A Nanobody Interface on a YCII-Related Domain

The surface that the binder covers on its target, a YCII-related domain-containing protein from Rhodanobacteraceae, consists of a helical stretch and a neighbouring strand, where charged and polar side chains lie among hydrophobic ones. The binder is a nanobody, and both chains are numbered sequentially. All structures and outcomes here are computed predictions, not laboratory measurements.

The target sequence is: MARFLAILSDTQSDRPSDALVLAHMRHLRTQAALGHLILCGPFTDDDGAMQVLEVADAAAAQRLVEADPFVREGYDRRYVLHAFIDANEANDWLIGSVYTSADRLASDPEAATVDSSAG

The starting nanobody is: QVQLVESGGGSVQAGGSLRLSCVASGDIDGILSMGWFRQAPGKEREGVAALSTATGITYYADSVKGRFTVSLDNAKNTVYLQMNSLKPEDTALYYCAALTEGTTDLDWEGYDAYWGQGTQVTVSA

Folding the sequences together gives this model.
């Protein structure tokens, strides 16, 4: 399983119908119950919303986003997907990983000497 | 960077068929949508057909529904446009296009799309 950030945008300015809102909420509830939707929410400073997905691969992520009634019915007309890896206490906030090491070598020599990845 | 190279254009008589091909190369892993657009002389470019690369869901302009079929061969990174029952009104320069964004329509104006050079289709009465 892998994690993806979906960003939905180009949102219609008209309010969606009650039926569409209910269909959207049912989709969110179903995917959350299946463990595929970890977190989502509308932006408060822009149009659109984000969804954090846990699915097998990028194709599965695209299929899940396009199954959302807000996307299928054109209420949110654009989306992007970004694959990512969690940073959390269990993986020591990715210290010593290729993502922290590669990004930080150019600007933080101290981070380049930290070797916390034991395998 | 994504490069798109079209082929398969040409001249046919009305009622004929052509198959356009578009080979995608470069940094193609992030492409979510691919499609075909056309521009006749003196007219704005318009969407013809598009698909979502993962779902295979397809979209067609009303003027081509039932006559044109868009498809994707993932193994060859090639999108096709099968054009049947061609009409003189289909005469245009046909462009392949790709997006690193998902969309559910043919209105790609304002998107940051990759475009091919175009291939000419000419349909005689």
């Amino acid at each position: 399983m892998a994690r993806f950030l979906a960003i939905l945008s180009d949102t219609q300015s008209d309010r969606p119908s009650d039926a569409l809102v209910l269909a959207h909420m049912r989709h969110l509830r179903t995917q959350a119950a299946l463990g595929h939707l970890i977190l989502c929410g509308p932006f408060t400073d822009d149009d659109g919303a984000m969804q954090v997905l846990e699915v097998a691969d990028a194709a599965a992520a695209q299929r899940l986003v396009e199954a959302d009634p807000f996307v299928r019915e054109g209420y949110d007309r654009r989306y992007v997907l970004h694959a990512f890896i969690d940073a959390n206490e269990a993986n020591d906030w990715l210290i010593g990983s290729v993502y922290t090491s590669a990004d930080r070598l150019a600007s933080d020599p101290e981070a380049a000497t930290v070797d916390s990845s034991a395998g | 960077q994504v490069q798109l190279v079209e082929s398969g254009g040409g001249s046919v008589q009305a009622g004929g068929s052509l198959r356009l091909s578009c080979v995608a190369s470069g940094d193609i892993d992030g492409i979510l949508s691919m499609g075909w657009f056309r521009q006749a002389p003196g007219k704005e470019r318009e969407g013809v057909a598009a698909l979502s690369t993962a779902t295979g869901i397809t979209y067609y302009a009303d003027s081509v529904k039932g006559r044109f079929t868009v498809s994707l061969d993932n193994a060859k990174n090639t999108v096709y446009l099968q054009m049947n029952s061609l009409k003189p009104e289909d005469t245009a320069l046909y462009y392949c296009a790709a997006l690193t964004e998902g969309t559910t329509d043919l209105d790609w104006e304002g998107y940051d799309a990759y475009w091919g050079q175009g291939t000419q289709v000419t349909v005689s009465a």

Initially, Leu32 in the nanobody's CDR1 loop rests against target Gln62, Tyr79 and Leu81. In CDR2, Ser52, Ala54 and Thr55 meet the target helix around Gln62 and Glu66. CDR3 follows the strand, its Glu101 forming a salt bridge with target Arg78. Each mutant is made from, and compared with, the best design so far.

The model estimates that Thr55→Asp with Gly102→Ile greatly diminishes binding. No reliable pose emerges, so only the old contacts offer clues. Thr55 hydrogen-bonds to target Glu66, which an aspartate might repel, while Gly102 pairs its backbone with that of target Tyr79, where a branched side chain may not fit.

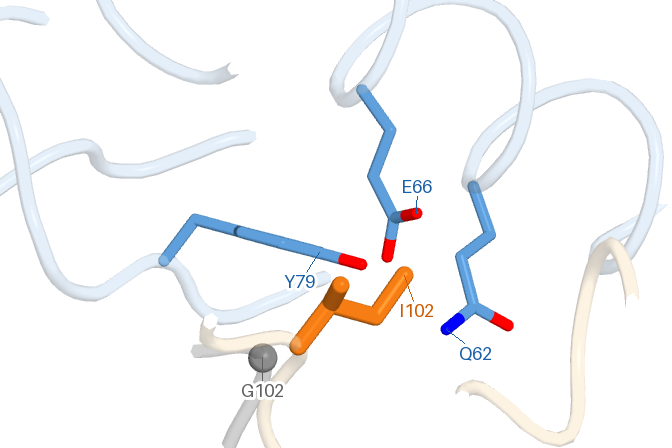
Gly102→Ile is laid onto the earlier pose, with the old residue gray, the new one orange and target Gln62, Glu66 and Tyr79 blue. Dashes in these pictures mark polar contacts in a single prediction; the description keeps to bonds found in a majority of the models.

For the Leu32→Gly and Tyr111→Asn mutant, predicted binding is far weaker than that of the starting design, and its placement is uncertain. Glycine removes the side chain lying against target Gln62, Tyr79 and Leu81, and asparagine replaces the ring beside target Arg78. Either loss of packing could be responsible.

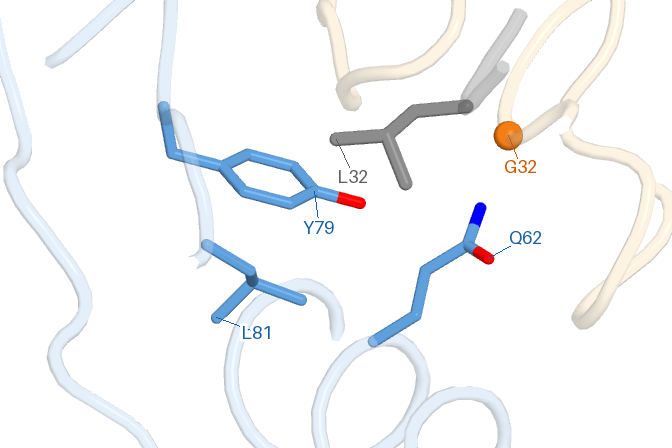
Leu32→Gly is shown with target Gln62, Tyr79 and Leu81.

Taken together, Leu99→Thr and Tyr111→Leu are a predicted improvement, and both are carried forward. Position 99 has no steady target contact before or after, and Leu111 packs against target Arg78 as tyrosine did. Glu101 loses its salt bridge, but Thr104 gains packing and hydrogen bonding with target Arg77, and the Asp107 backbone bonds to target Arg78. The benefit may come from CDR3 settling differently.

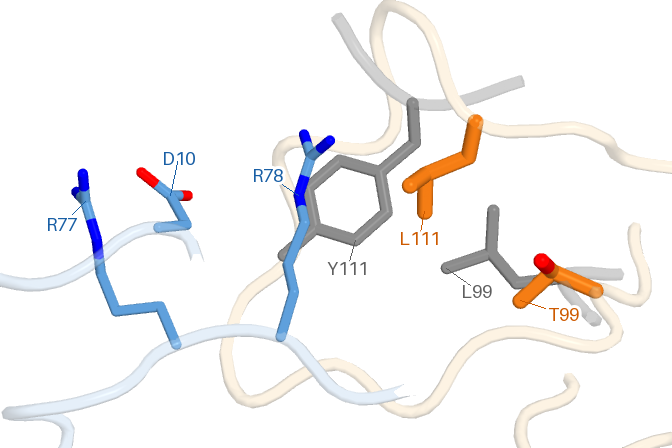
Tyr111→Leu and Leu99→Thr are shown with target Asp10, Arg77 and Arg78.

The mutant carrying Ser52→Tyr, Ala54→Asn, Thr104→Asn and Leu111→Glu is modelled as strongly affinity-lowering. Both asparagines find hydrogen bonds to the target backbone, but Tyr52 trades serine's bonds to target Gln62 and Glu66 for packing against the latter, and Glu111 leaves target Arg78. Binder Leu32 and Thr53 also lose their bonds to target Gln62, suggesting that the new contacts cannot replace this network.

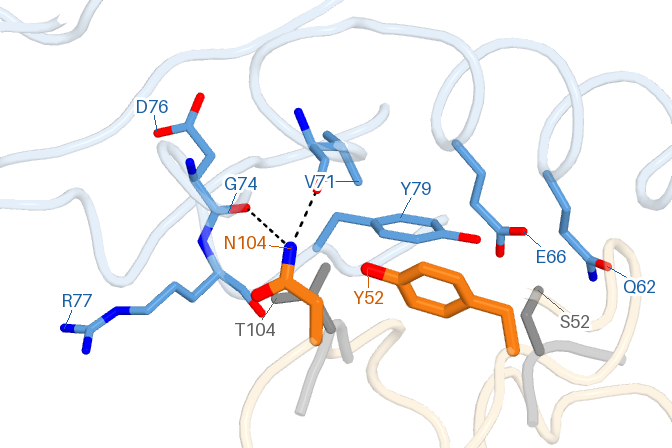
Thr104→Asn and Ser52→Tyr are shown with target Gln62, Glu66, Val71, Asp76 and Arg77.

By the model's estimate, Asp27→Glu, Leu32→Phe, Ala54→Leu and Leu111→Ile together reduce binding sharply, leaving no dependable pose. Ala54 sits against target Ala59 and Gln62, close to the patch covered by binder Leu32, so enlarging both may crowd the helix. Asp27 has no steady target contact, while isoleucine could alter the packing against target Arg78.

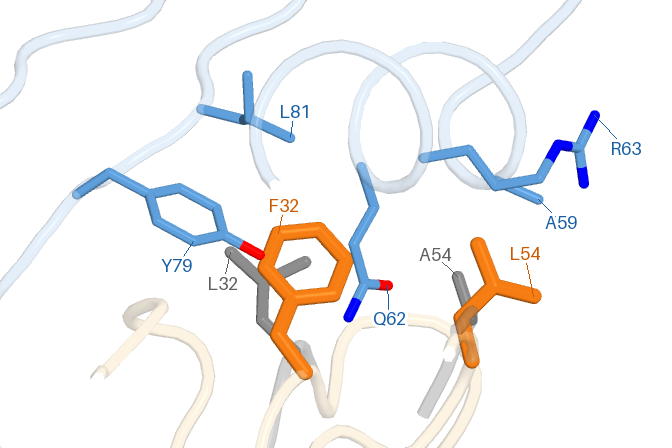
Leu32→Phe and Ala54→Leu are shown with target Ala59, Gln62, Arg63, Tyr79 and Leu81.

With Leu32→Ser and Ser52→Asn, computed binding is much weaker than that of the best design so far. The complex is not confidently placed. Serine probably gives up leucine's hydrophobic packing, and the longer asparagine may miss the geometry that lets Ser52 bond to target Gln62 and Glu66.

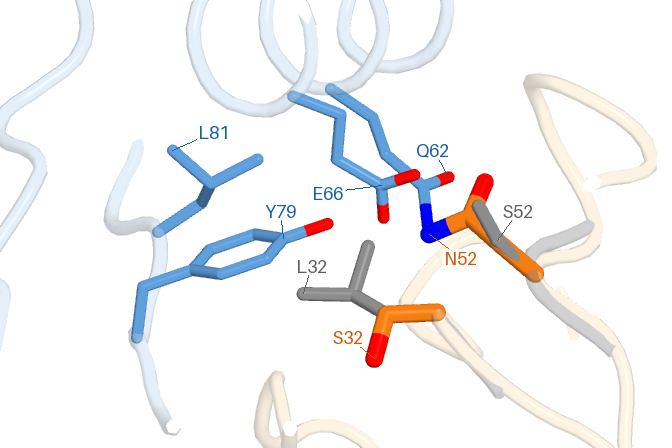
Ser52→Asn and Leu32→Ser are laid onto the earlier pose beside target Gln62, Glu66, Tyr79 and Leu81.

Gly102→Phe and Thr104→Pro amount to a large predicted setback, with no trustworthy pose. The original residues make backbone hydrogen bonds with target Tyr79 and Arg77, respectively. Proline lacks an amide hydrogen and constrains the chain, while phenylalanine adds bulk, so either could disrupt this pairing.

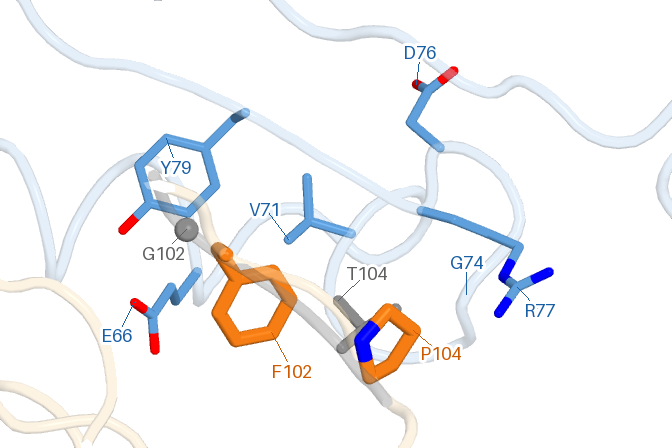
Gly102→Phe and Thr104→Pro are shown with target Val71, Arg77 and Tyr79.

The combination of Leu32→Tyr, Ile57→Leu, Asp107→Gly and Leu111→Ala is predicted to lower affinity greatly. Tyr32 and Gly107 keep their predecessors' contacts, and position 57 stays peripheral. However, Ala111 only grazes target Arg78, and binder Ala54 loses its packing against target Ala59 and its bond to target Gln62. These losses may outweigh the return of the Glu101 salt bridge.

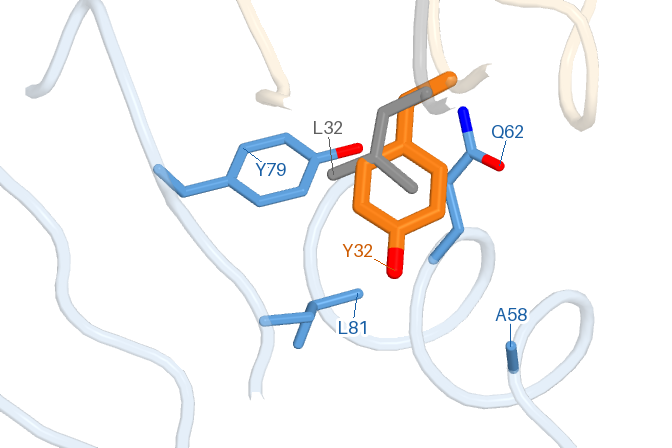
Leu32→Tyr is shown with target Ala58, Gln62, Tyr79 and Leu81.

The model estimates that Thr53→Leu, Ile57→Gln, Asp105→Trp and Glu109→Trp severely diminish binding. Leucine cannot reproduce a hydroxyl's hydrogen bond to target Gln62, and the tryptophans replace acidic residues near target Arg77 and Arg78 with large rings. Without a reliable pose, these explanations remain tentative.

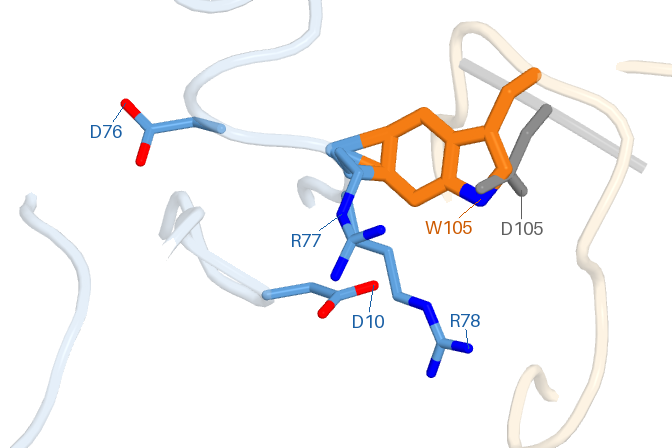
Asp105→Trp is shown with target Asp10, Asp76, Arg77 and Arg78.

For the mutant with Ala54→Thr, Thr104→Gln, Asp107→Trp and Leu111→Tyr, expected binding falls far below that of the best design so far. Each change enlarges a residue touching the target, at the helix or around its Arg77 and Arg78. Crowding is plausible, but the model settles on no arrangement that could confirm it.

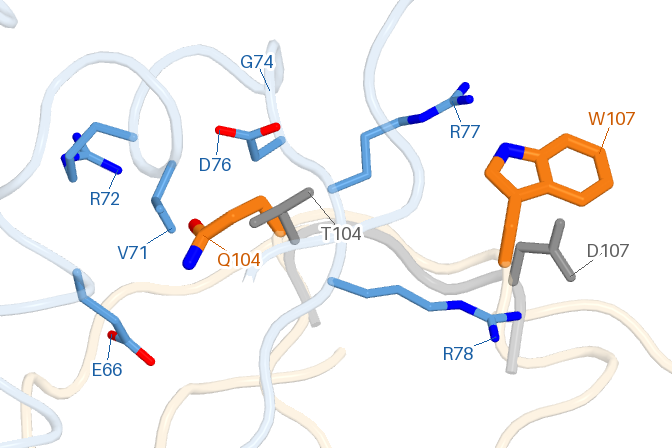
Thr104→Gln and Asp107→Trp are shown with target Val71, Arg77 and Arg78.

In sum, Thr58→Ala, Gly102→Ser, Thr104→Leu and Leu111→Tyr are a major computed setback. Position 58 stays off the interface, Ser102 retains the backbone bond with target Tyr79, and Tyr111 adds a bond to target Arg78. Leu104 still touches target Val71 but releases target Arg77. Elsewhere, Leu32 leaves target Leu81 and Ala54 loses its bond to target Gln62, which may reflect poorer overall seating.

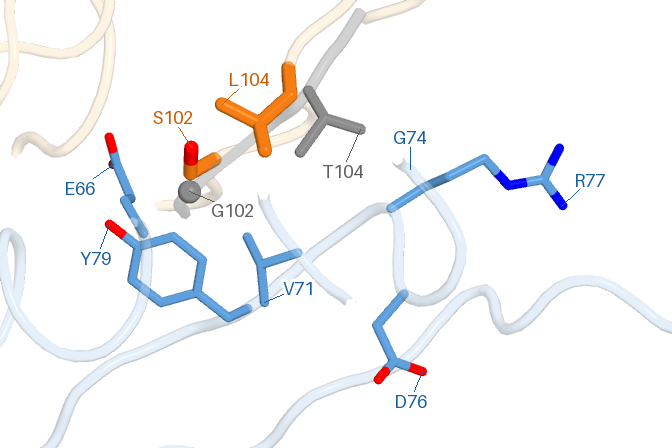
Thr104→Leu and Gly102→Ser are shown with target Glu66, Val71, Arg77 and Tyr79.

The Ser52→Gln, Thr103→Trp, Asp107→Val and Trp108→Asp mutant is modelled as having much lower affinity, and its pose is unresolved. Glutamine may be too long to replace serine's bonds to target Gln62 and Glu66. The replaced CDR3 residues touch the strand only lightly or through backbone, so their changes might act through loop shape.

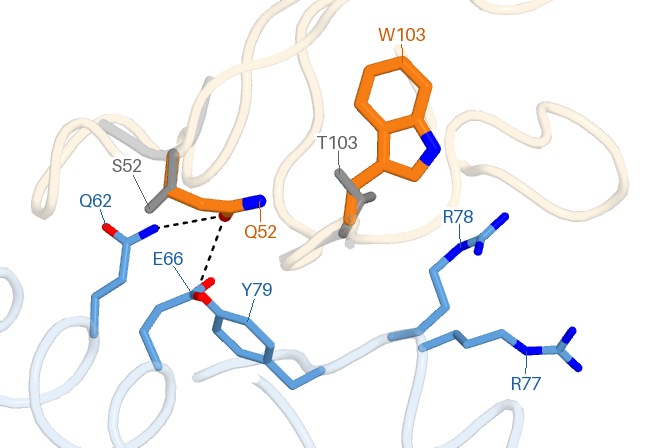
Ser52→Gln and Thr103→Trp are shown with target Gln62, Glu66, Arg77, Arg78 and Tyr79.

According to the model, Ser33→Thr with Glu109→Ser boosts binding, and both changes are kept. Position 33 makes no steady target contact in either form, and Ser109 preserves the backbone bond to target Arg78. The only new interaction brings binder Asp105 near the like charge of target Asp10, so the contacts do not explain the gain.

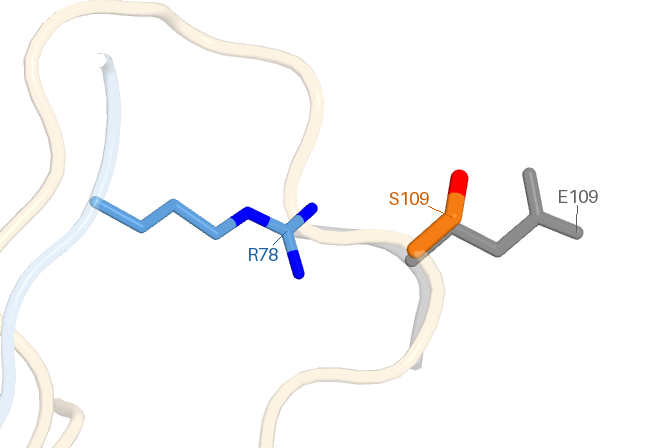
Glu109→Ser is shown with target Arg78.

With Asp29→Ser, Thr99→Leu, Gly102→Asp and Ser109→Glu, predicted binding is far weaker than that of the best design so far, and no convincing pose forms. Positions 29 and 99 had no steady target contact. Aspartate may disturb the backbone pairing with target Tyr79, although the reversions at 99 and 109 could also contribute.

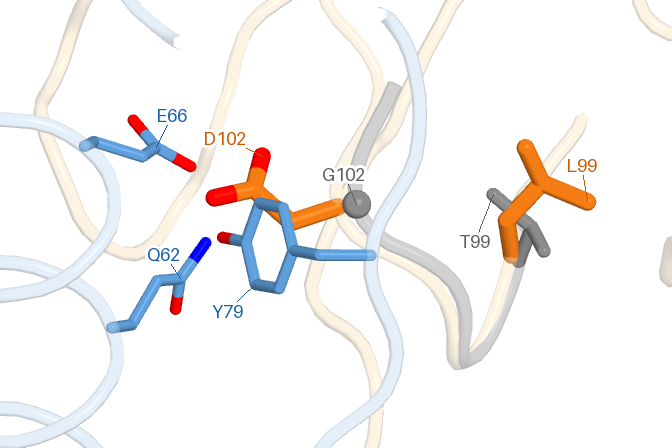
Gly102→Asp and Thr99→Leu are laid onto the earlier pose with target Gln62, Glu66 and Tyr79.

The net prediction for Thr53→Ile and Gly102→Val is a large setback, without a reliable placement. Isoleucine keeps threonine's branching but has no hydroxyl to offer target Gln62. Valine restricts the backbone where glycine pairs with target Tyr79, so the helix and strand contacts may both suffer.

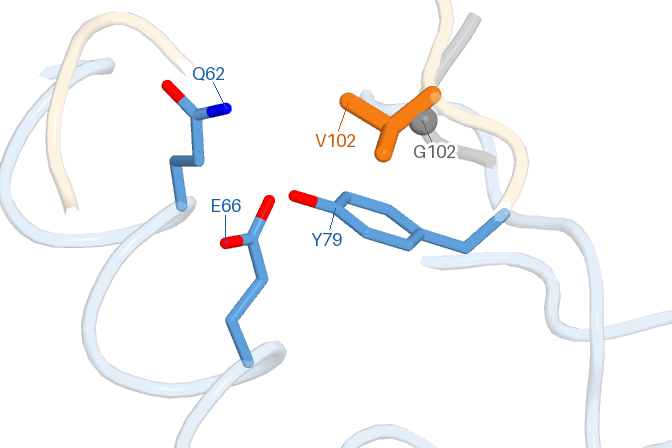
Gly102→Val is shown with target Gln62, Glu66 and Tyr79.

The mutant combining Thr58→Ala, Thr100→Arg, Thr104→Leu and Gly110→Lys is modelled as affinity-enhancing and becomes the best design so far. Lys110 forms a salt bridge with target Asp10 and a backbone bond to target Arg78, despite approaching the positive target Arg77. Leu104 packs against target Glu66 and Val71 and gives up target Arg77, whose backbone now bonds to binder Thr103. Ala58 and Arg100 make no steady target contact.

Elsewhere in the binder, Glu101 regains its salt bridge, Asp105 no longer lies close to target Asp10, and Asp107 and Ser109 lose their bonds to target Arg78. Better charge matching is a plausible cause, though no change is isolated. Ala58 and Leu104 also appeared in a mutant that fared far worse, which shows how little a combined result says about each member.

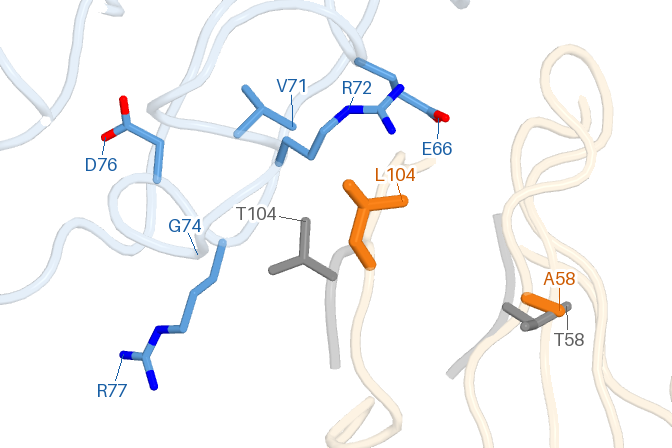
Thr104→Leu and Thr58→Ala are shown with target Glu66, Val71 and Arg77.

The model estimates that Leu32→Phe with Thr53→Asp greatly diminishes binding. Phe32 retains leucine's contacts, whereas Asp53 loses the hydrogen bond to target Gln62 and scarcely reaches it. This points toward position 53, although a cost from the larger ring cannot be excluded.

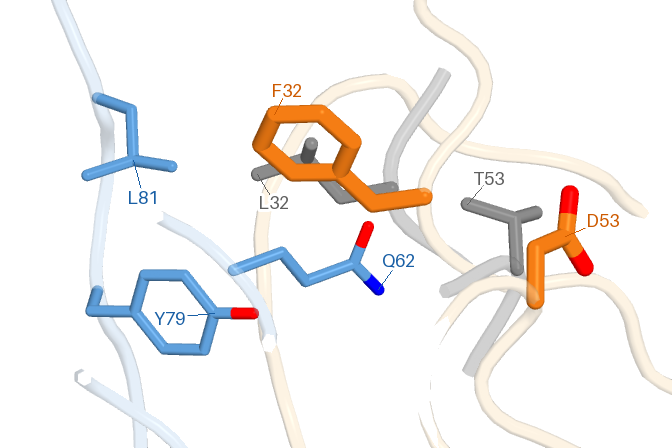
Leu32→Phe and Thr53→Asp are shown with target Gln62, Tyr79 and Leu81.

The best design overall carries Ser33→Thr, Thr58→Ala, Leu99→Thr, Thr100→Arg, Thr104→Leu, Glu109→Ser, Gly110→Lys and Tyr111→Leu. It is predicted to bind far better than the starting nanobody, with moderate confidence in the modelled interface.

Its sequence is: QVQLVESGGGSVQAGGSLRLSCVASGDIDGILTMGWFRQAPGKEREGVAALSTATGIAYYADSVKGRFTVSLDNAKNTVYLQMNSLKPEDTALYYCAATREGTLDLDWSKLDAYWGQGTQVTVSA

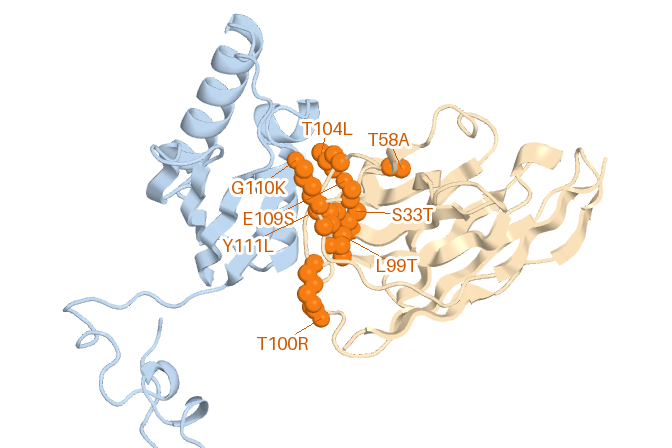
The whole final complex is shown with the target pale blue, the binder pale orange and the side chains that differ from the start as orange spheres.

On the helical side of this target, the predictions favor a compact CDR2: hydroxyl-bearing residues at binder positions 52, 53 and 55 to bond with target Gln62 and Glu66, and alanine at 54 against target Ala59. Leucine at binder position 32 links this patch to target Tyr79 and Leu81. Along the strand, they favor a binder with glycine at 102 for backbone pairing, threonine at 103 for the backbone of target Arg77, and leucine at 111 against target Arg78. The best design also sets Leu104 against target Val71 and Lys110 beside target Asp10. Binder Glu101 complements target Arg78, but that salt bridge appears in better and worse designs alike.

The predictions argue against adding a side chain at binder position 102, enlarging or charging positions 52 to 55, and exchanging Leu32 for a very small or an aromatic residue. Every mutant with such a change fares far worse, though always in company with other changes. What they favor overall is a binder that preserves close hydrogen bonding to the helix and backbone pairing with the strand, while the rest of CDR3 adapts to the surrounding charges.